Client: An arginine in one of the target's loops meets the light chain through both side chain and backbone. What are the molecules?

Consultant: The target is a DUF6948 domain-containing protein from Xanthomonadales, possibly just one domain of it. All structures and binding outcomes here are computed, not measured.

Client: Here is the target sequence: MTAKKTASRPVIVCTEHRGVFFGYADDTSGNTIKLERARMAIRFGTTRGLVELAETGPTSSSKVSARADVDIRKVTAVFEVTPAAVEKWENA

And the starting antibody Fv: VH: DVQLQESGPSLVKPSQTLSLTCSVTGDSIRDDYWSWIRKFPGNRLEYMGFVVYEEFISYNPSLKSRISITRDTSKNQYYLDLNSVTTEDTATYYCANNNSGYWGQGTLVTVSA VL: DIVLTQSPATLSVTPGNSVSLSCRASQSVGKDLHWYQQKSHESPRLLIKYTSELVSGIPSRFSGSGSGTDFTLSINSVETEDFGMYFCQQDFDAPLTFGGGTKLEIK

This is the structural model for those sequences.
Amino acid sequence: MTAKKTASRPVIVCTEHRGVFFGYADDTSGNTIKLERARMAIRFGTTRGLVELAETGPTSSSKVSARADVDIRKVTAVFEVTPAAVEKWENA
Amino acid sequence: DVQLQESGPSLVKPSQTLSLTCSVTGDSIRDDYWSWIRKFPGNRLEYMGFVVYEEFISYNPSLKSRISITRDTSKNQYYLDLNSVTTEDTATYYCANNNSGYWGQGTLVTVSA
Amino acid sequence: DIVLTQSPATLSVTPGNSVSLSCRASQSVGKDLHWYQQKSHESPRLLIKYTSELVSGIPSRFSGSGSGTDFTLSINSVETEDFGMYFCQQDFDAPLTFGGGTKLEIK
């Protein structure tokens, strides 16, 4: 029987400055989130805004950063990311 | 088209801070990420770090305690500060835009007593 | 850190022949592998982005291929202006890294 562990899961994290970051986190309960392999949405490239990035992911019109591990501060929202959106974020 | 130009001293003494400016024309630095790269004698390239907003900065771990990259979007400039330099920091320093692949002309900085 | 290993270190070729330059990553970088050319006294020039996308203004004799960990830059019918250093670069994970380079020189 495998011991239960908190696993990193794909999320989008939003900040007070309106930054939008995709990445992997195992604890999203605070105002600062450690986000692994984070990519910032530099340009959304979407017609329905932030929710589209979580539901279907970035588009060919989107611009995203390289991956980096970061502590994201002043978190205002956390979105669960669908498997389809994760694929788009990872291939962006 | 985007153009980048490095400026700063060409000679810095050991233990001092190397400070460089990248002036960008043809696009706003607000909407992309911007890098500092150096080329050592012997053709080795080292990515020093990049900045996107003050919230998303990544430094090469080999430089983390000595490096600072900042920007001023009102001047469309971004900056490199490298503290406590030694002769091993002698290199040609470039600023660059990662997405377009445009680099500045480079500036040779010699660290010598 | 993702290490990019370029081979060969030096490649001597007679103009008119075709060559291939190798870049191997220590872990997968997906398609996020780019190729630069640097001639003496010049800044690096982006040739290929995202493994195989030829940059506007770069001659069609340059092409790129590969995926994951193994990547190749090919030059069909090398011209005298092609001699110089070639670097691969990844921006999959920070810190961003370069390969050690391949020097292309006249035989």
């Amino acid at each position: 029987m495998t011991a239960k562990k908190t696993a990193s899961r794909p999320v989008i994290v939003c900040t007070e400055h309106r930054g939008v970051f995709f990445g992997y986190a195992d604890d999203t309960s605070g105002n600062t989130i450690k986000l692994e392999r984070a990519r910032m949405a530099i340009r959304f490239g979407t017609t329905r805004g932030l929710v589209e990035l979580a539901e279907t992911g970035p588009t060919s019109s989107s611009k995203v950063s390289a991956r980096a591990d970061v502590d994201i501060r002043k978190v205002t929202a956390v979105f669960e990311v669908t498997p389809a959106a994760v694929e788009k974020w990872e291939n962006a | 088209d985007v153009q980048l130009q490095e400026s700063g001293p060409s000679l810095v003494k050991p233990s001092q801070t190397l400070s460089l400016t990248c002036s960008v024309t043809g696009d706003s630095i607000r909407d992309d990420y911007w890098s500092w790269i150096r080329k050592f004698p012997g053709n080795r390239l080292e990515y020093m770090g990049f900045v996107v907003y003050e919230e998303f900065i990544s430094y090469n771990p080999s430089l983390k305690s000595r490096i600072s990259i900042t920007r001023d979007t009102s001047k469309n400039q971004y900056y490199l500060d490298l503290n406590s330099v030694t002769t091993e920091d002698t290199a040609t320093y470039y600023c660059a835009n990662n997405n377009s692949g445009y680099w500045g002309q480079g500036t040779l900085v010699t660290v010598s007593a | 850190d993702i290490v990019l290993t370029q081979s060969p270190a030096t490649l001597s070729v007679t103009p008119g022949n075709s060559v291939s330059l190798s870049c191997r990553a220590s872990q997968s970088v997906g398609k996020d592998l780019h190729w630069y050319q640097q001639k003496s006294h010049e800044s690096p020039r982006l040739l290929i982005k995202y493994t195989s996308e030829l940059v506007s203004g770069i001659p069609s004799r340059f092409s790129g291929s590969g995926s994951g960990t193994d990547f190749t830059l090919s030059i069909n019918s090398v011209e005298t202006e092609d001699f110089g250093m070639y670097f691969c670069q990844q921006d999959f994970d920070a810190p961003l890294t370069f390969g050690g380079g391949t020097k292309l020189e006249i035989k």

Consultant: Numbering is sequential along each chain. H: and L: mark the heavy and light chains, while target residues, such as that arginine, R67, have no prefix. Each round mutates the parent, the best design so far, and is compared with it.

Client: The first round pairs H:F56T with L:F92Y. H:F56 lies against F21, M40, S65, A68 and V70, while L:F92 touches R67 and hydrogen-bonds to it through the backbone.

Consultant: The pair underperforms in silico, with no reliable binding mode. Threonine is probably too small for that largely hydrophobic patch, though neither mutation is tested alone.

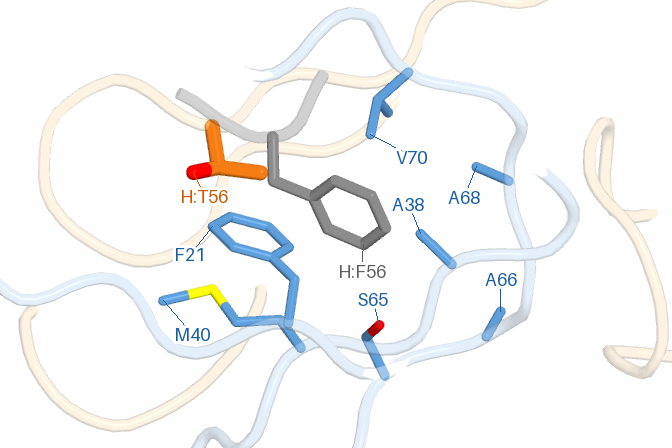
H:F56T near F21, M40, A68 and V70, with the old side chain gray, the new one orange and target residues blue. Only one of the repeated predictions is pictured each time, with dashes for its possible hydrogen bonds; the discussion ignores those that don't recur across predictions.

Client: What about H:F56W on the same patch, with H:D31E, where the aspartate grazes I42?

Consultant: In silico it ties with the parent, which stays. Glutamate also grazes I42. Tryptophan keeps F21, M40 and S65 but trades A68 and V70 for R39, so a larger ring seems tolerated.

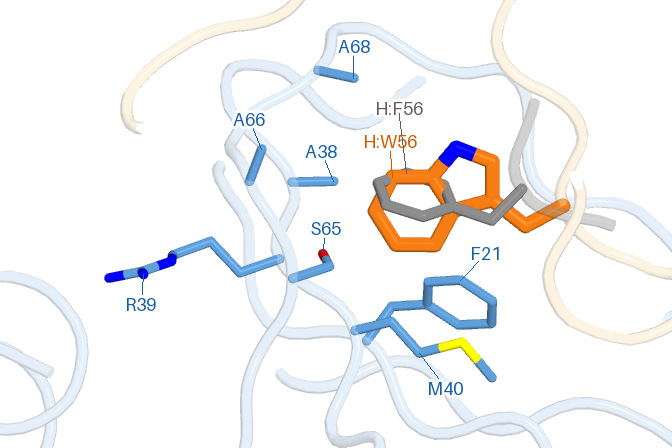
H:F56W with F21, R39, M40 and S65.

Client: H:D32S changes a CDR-H1 residue that forms a salt bridge with K63. How does it fare?

Consultant: It outperforms the parent in silico and replaces it. Serine hydrogen-bonds to K63, as does the H:D31 backbone now, and H:Y53 reaches F21, although some hydrogen bonds elsewhere are lost. A small, neutral side chain may let the loop settle better.

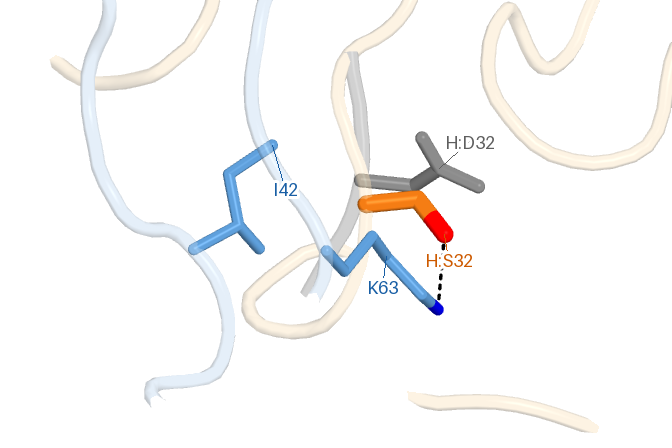
H:D32S beside I42 and K63.

Client: Suppose that serine, bonded to K63, changes through H:S32G, together with H:Y33E. The tyrosine rests on I42, S65 and A66 and hydrogen-bonds to the A66 backbone.

Consultant: This underperforms badly in silico, and no dependable complex emerges. Glycine may loosen the loop, or glutamate may put a charge where it cannot be satisfied.

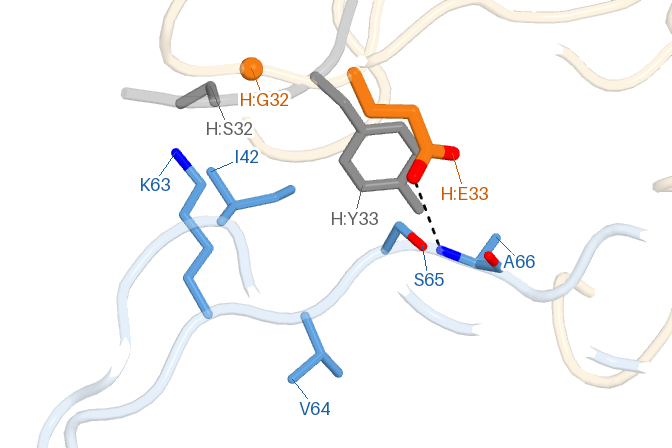
H:S32G and H:Y33E near I42, K63, S65 and A66.

Client: On the light chain, L:D32Y comes with L:F92Y. The aspartate salt-bridges to R67, which the phenylalanine also contacts.

Consultant: Together they outperform in silico, giving a new parent. Both tyrosines lie against R67, and L:Y32 hydrogen-bonds to R39 and the backbone of E90 and A92. Reaching the target's C-terminal end plausibly outweighs the lost salt bridge, but the credit is shared.

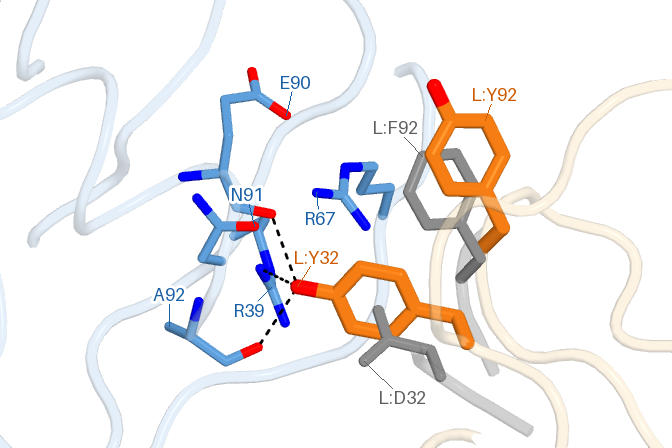
L:D32Y and L:F92Y with R39, R67, E90 and A92.

Client: What if L:Y32D undoes that tyrosine, while H:Y33Q replaces the ring on I42, S65 and A66?

Consultant: The variant underperforms in silico. Glutamine keeps S65, A66 and the backbone bond. Aspartate forms salt bridges with R37 and R67, but gives up the tyrosine's hydrogen bonds and sits near E90, which probably repels it.

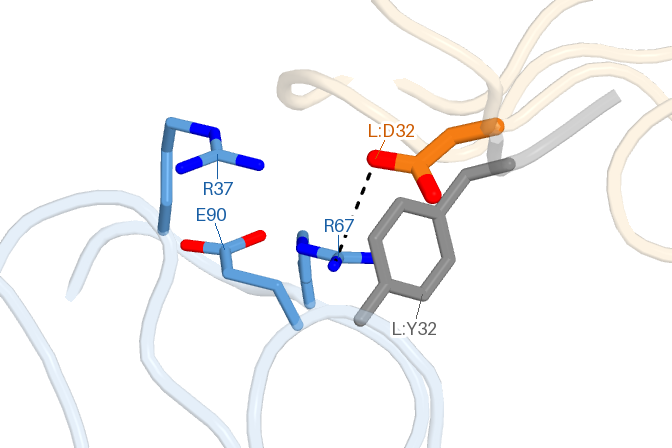
L:Y32D near R37, R67 and E90, with the old binder laid onto the new pose.

Client: And H:D31N, at a residue whose backbone bonds to K63?

Consultant: No real difference appears in silico, so it is not adopted. The bond persists, as one would expect when the main chain makes it.

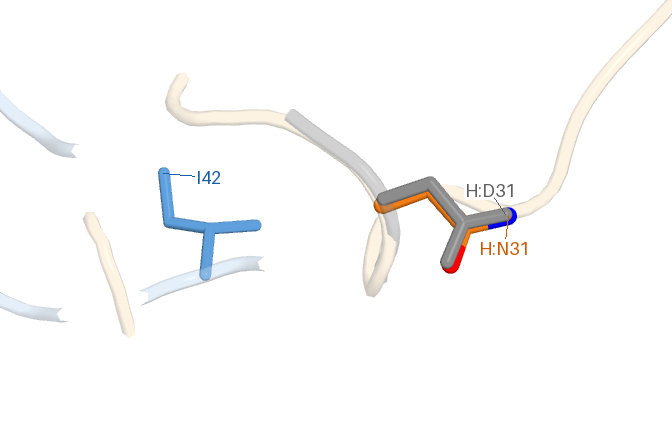
H:D31N beside I42.

Client: How about H:Y33Q alone, again at the contact with I42, S65 and A66?

Consultant: It runs level with the parent in silico and is set aside. Glutamine still touches A66 and bonds to its backbone, so the ring appears dispensable. That points to L:Y32D as the cause of the earlier pair's decline.

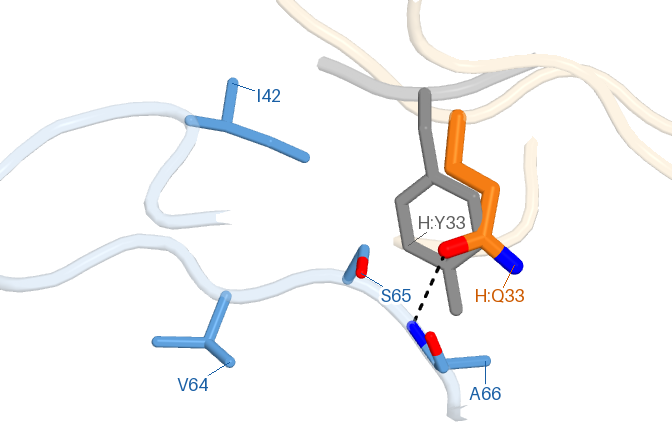
H:Y33Q with I42, V64, S65 and A66.

Client: H:F50, in CDR-H2, sits against A66. What does H:F50I do?

Consultant: It underperforms by a wide margin in silico, leaving no trustworthy pose. So modest a contact hardly explains that; phenylalanine may also support the shape of the antibody's binding surface.

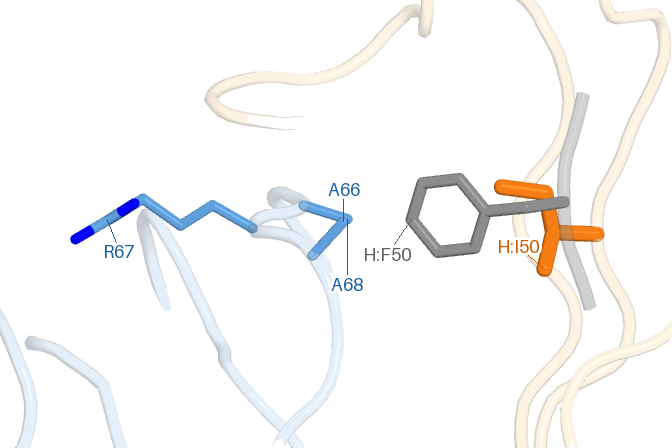
H:F50I near A66, R67 and A68.

Client: Then take H:F50Y with H:Y33T. Both original rings touch A66, and H:Y33 also covers I42 and S65.

Consultant: The result underperforms heavily in silico, again without a credible complex. Threonine may be too short to reach the A66 backbone, or the added hydroxyl at H:50 may not fit.

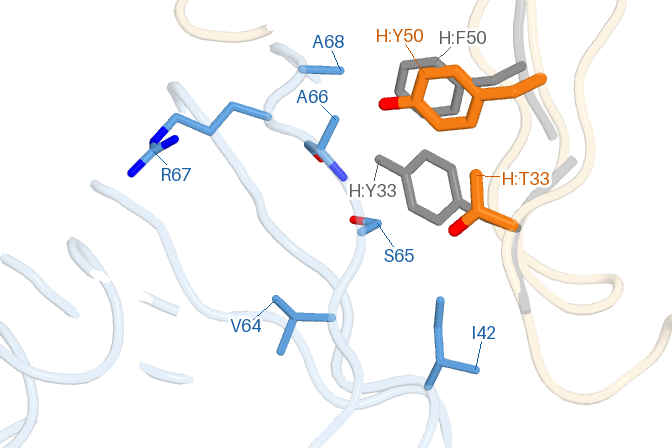
H:Y33T and H:F50Y around I42, S65, A66 and A68, with the variant laid onto the parent's pose.

Client: Next are L:K31R and L:D93I. The lysine touches N91 and bonds to its backbone, and the aspartate only brushes R37 and R67.

Consultant: This pair strongly outperforms in silico and becomes the parent. Arginine keeps the N91 bond, isoleucine settles against R67, and L:Y92 gains a backbone-to-backbone bond with R67, while a few heavy-chain contacts fade. Nonpolar cover may suit arginine's long stem better than a loosely placed charge, though neither mutation is isolated.

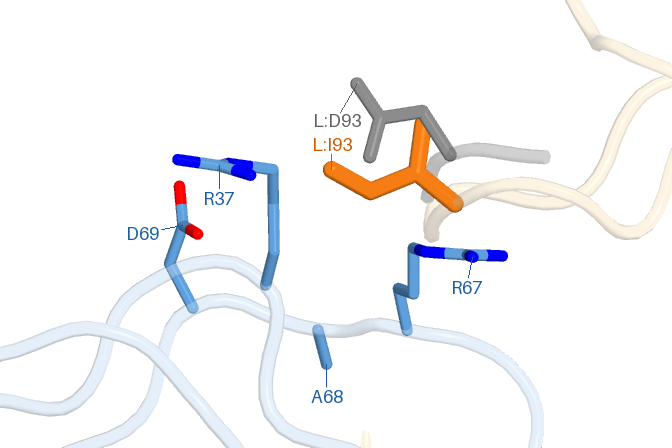
L:D93I with R37, R67, A68 and D69.

Client: L:Y32 now touches R39 and A92, with hydrogen bonds to R39 and the backbone of E90, N91 and A92. What happens with L:Y32F?

Consultant: It matches the parent in silico without displacing it. Phenylalanine loses those bonds but rests on N91 and A92, suggesting that the ring matters more than the hydroxyl.

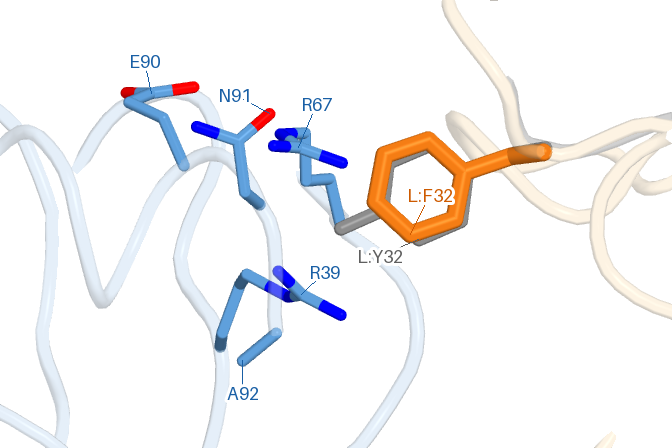
L:Y32F among R39, R67, N91 and A92.

Client: H:Y33Q returns at the I42, S65 and A66 contact, now with L:D91L, where the aspartate just skims A66.

Consultant: Another draw in silico, so the parent stands. Glutamine retains only the A66 backbone bond, which may be enough, and leucine remains at the margin.

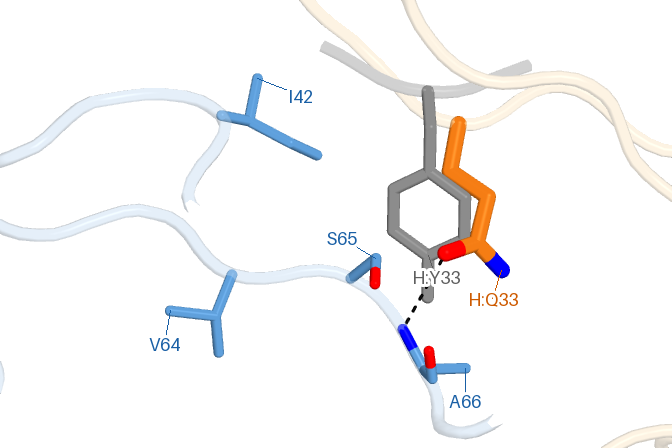
H:Y33Q near I42, S65 and A66.

Client: In CDR-H3, what of H:N99L with H:S100D? The asparagine touches K63 and bonds to the V64 backbone; the serine has no consistent partner.

Consultant: They neither outperform nor underperform in silico, and are left behind. Leucine keeps the K63 contact without the V64 bond, which therefore seems optional. Aspartate finds no lasting partner either.

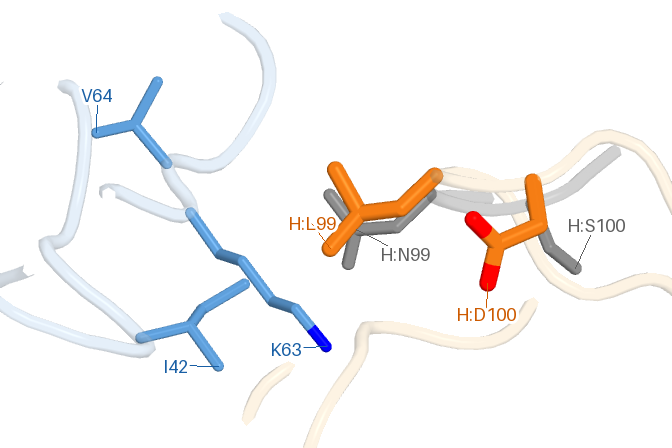
H:N99L and H:S100D near I42, K63 and V64.

Client: Consider H:D31W with L:A94W. Their backbones currently bond to K63 and R67 respectively, and the alanine nestles against A68.

Consultant: That design falls far behind, underperforming in silico. H:W31 loses the K63 bond and only grazes I42 and R43. L:W94 keeps the R67 bond but loses A68, and H:N99 lets go of K63 and V64. Either bulky ring could be shifting the fit.

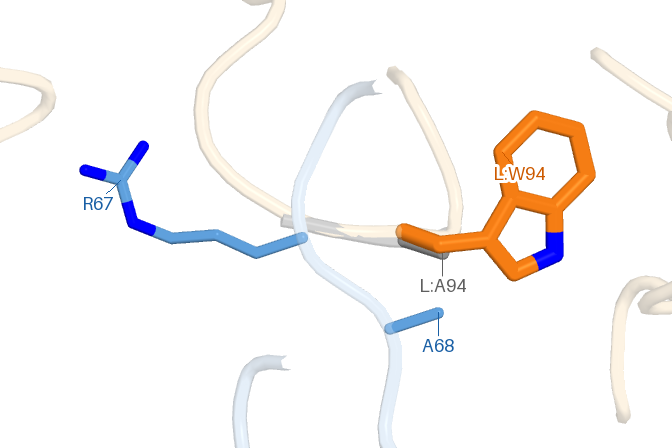
L:A94W beside R67 and A68.

Client: And L:A94T at that R67 and A68 contact, with L:Y32I replacing the ring by R39 and the C-terminal end?

Consultant: In silico, it underperforms severely. Threonine keeps alanine's contacts and adds a bond to the R67 backbone, whereas isoleucine scarcely reaches R39, R67 or A92. H:Y33 also loses A66. The missing ring is the likelier cause, although threonine is not cleared.

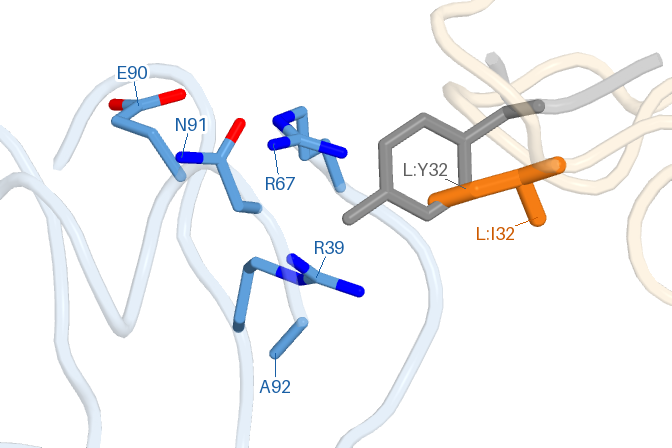
L:Y32I with R39, R67, E90 and A92.

Client: What about H:S32A and L:R31F? The serine now only skirts I42 and K63, and the arginine bonds to the N91 backbone.

Consultant: The combination underperforms in silico. Alanine just brushes I42, and phenylalanine touches N91 but cannot donate a hydrogen bond. That loss may be responsible, though heavy-chain contacts also rearrange.

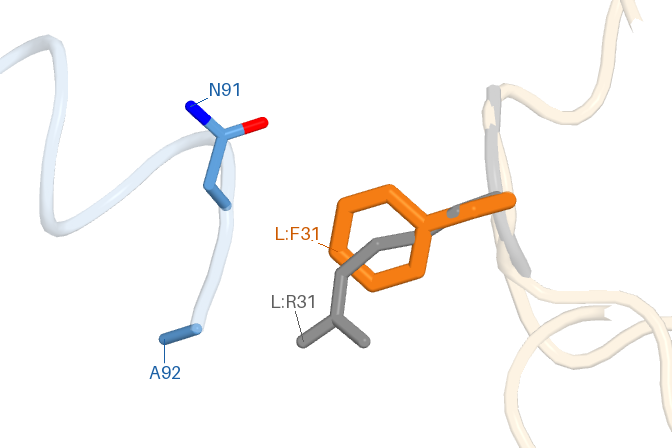
L:R31F beside N91 and A92.

Client: Which design is best overall?

Consultant: The one carrying H:D32S, L:K31R, L:D32Y, L:F92Y and L:D93I. It far outperforms the start in silico, with a confidently predicted interface. Its sequence is: VH: DVQLQESGPSLVKPSQTLSLTCSVTGDSIRDSYWSWIRKFPGNRLEYMGFVVYEEFISYNPSLKSRISITRDTSKNQYYLDLNSVTTEDTATYYCANNNSGYWGQGTLVTVSA VL: DIVLTQSPATLSVTPGNSVSLSCRASQSVGRYLHWYQQKSHESPRLLIKYTSELVSGIPSRFSGSGSGTDFTLSINSVETEDFGMYFCQQDYIAPLTFGGGTKLEIK

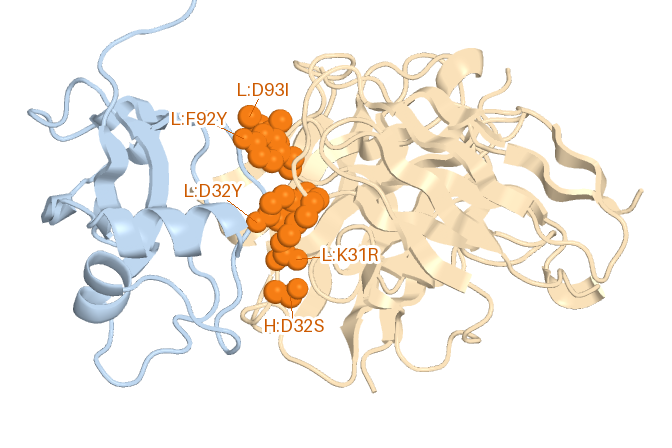
The whole final complex, with the target pale blue, the binder pale orange and side chains that differ from the start as orange spheres.

Client: So what does this target want from a binder?

Consultant: The predictions favor holding R67 with backbone bonds from L:92 and L:94, and covering it with uncharged side chains, here L:Y92 and L:I93. At the C-terminal end they favor an aromatic ring at L:32 and probably a hydrogen-bond donor such as arginine at L:31.

On the heavy chain, they favor a large aromatic at H:56 over F21 and M40, flanked by H:V52 and H:Y53. They also favor phenylalanine at H:50, serine over aspartate at H:32, and tyrosine or glutamine at H:33 to bond with the A66 backbone.

Avoid isoleucine at H:50 and, probably, aspartate or isoleucine at L:32. On evidence from paired mutations only, be wary of threonine at H:56 or H:33, glutamate at H:33, and tryptophan at H:31 or L:94. Although the site is rich in basic residues, predicted binding improves in rounds that replace nearby aspartates, so close fit appears to count for more than opposite charge.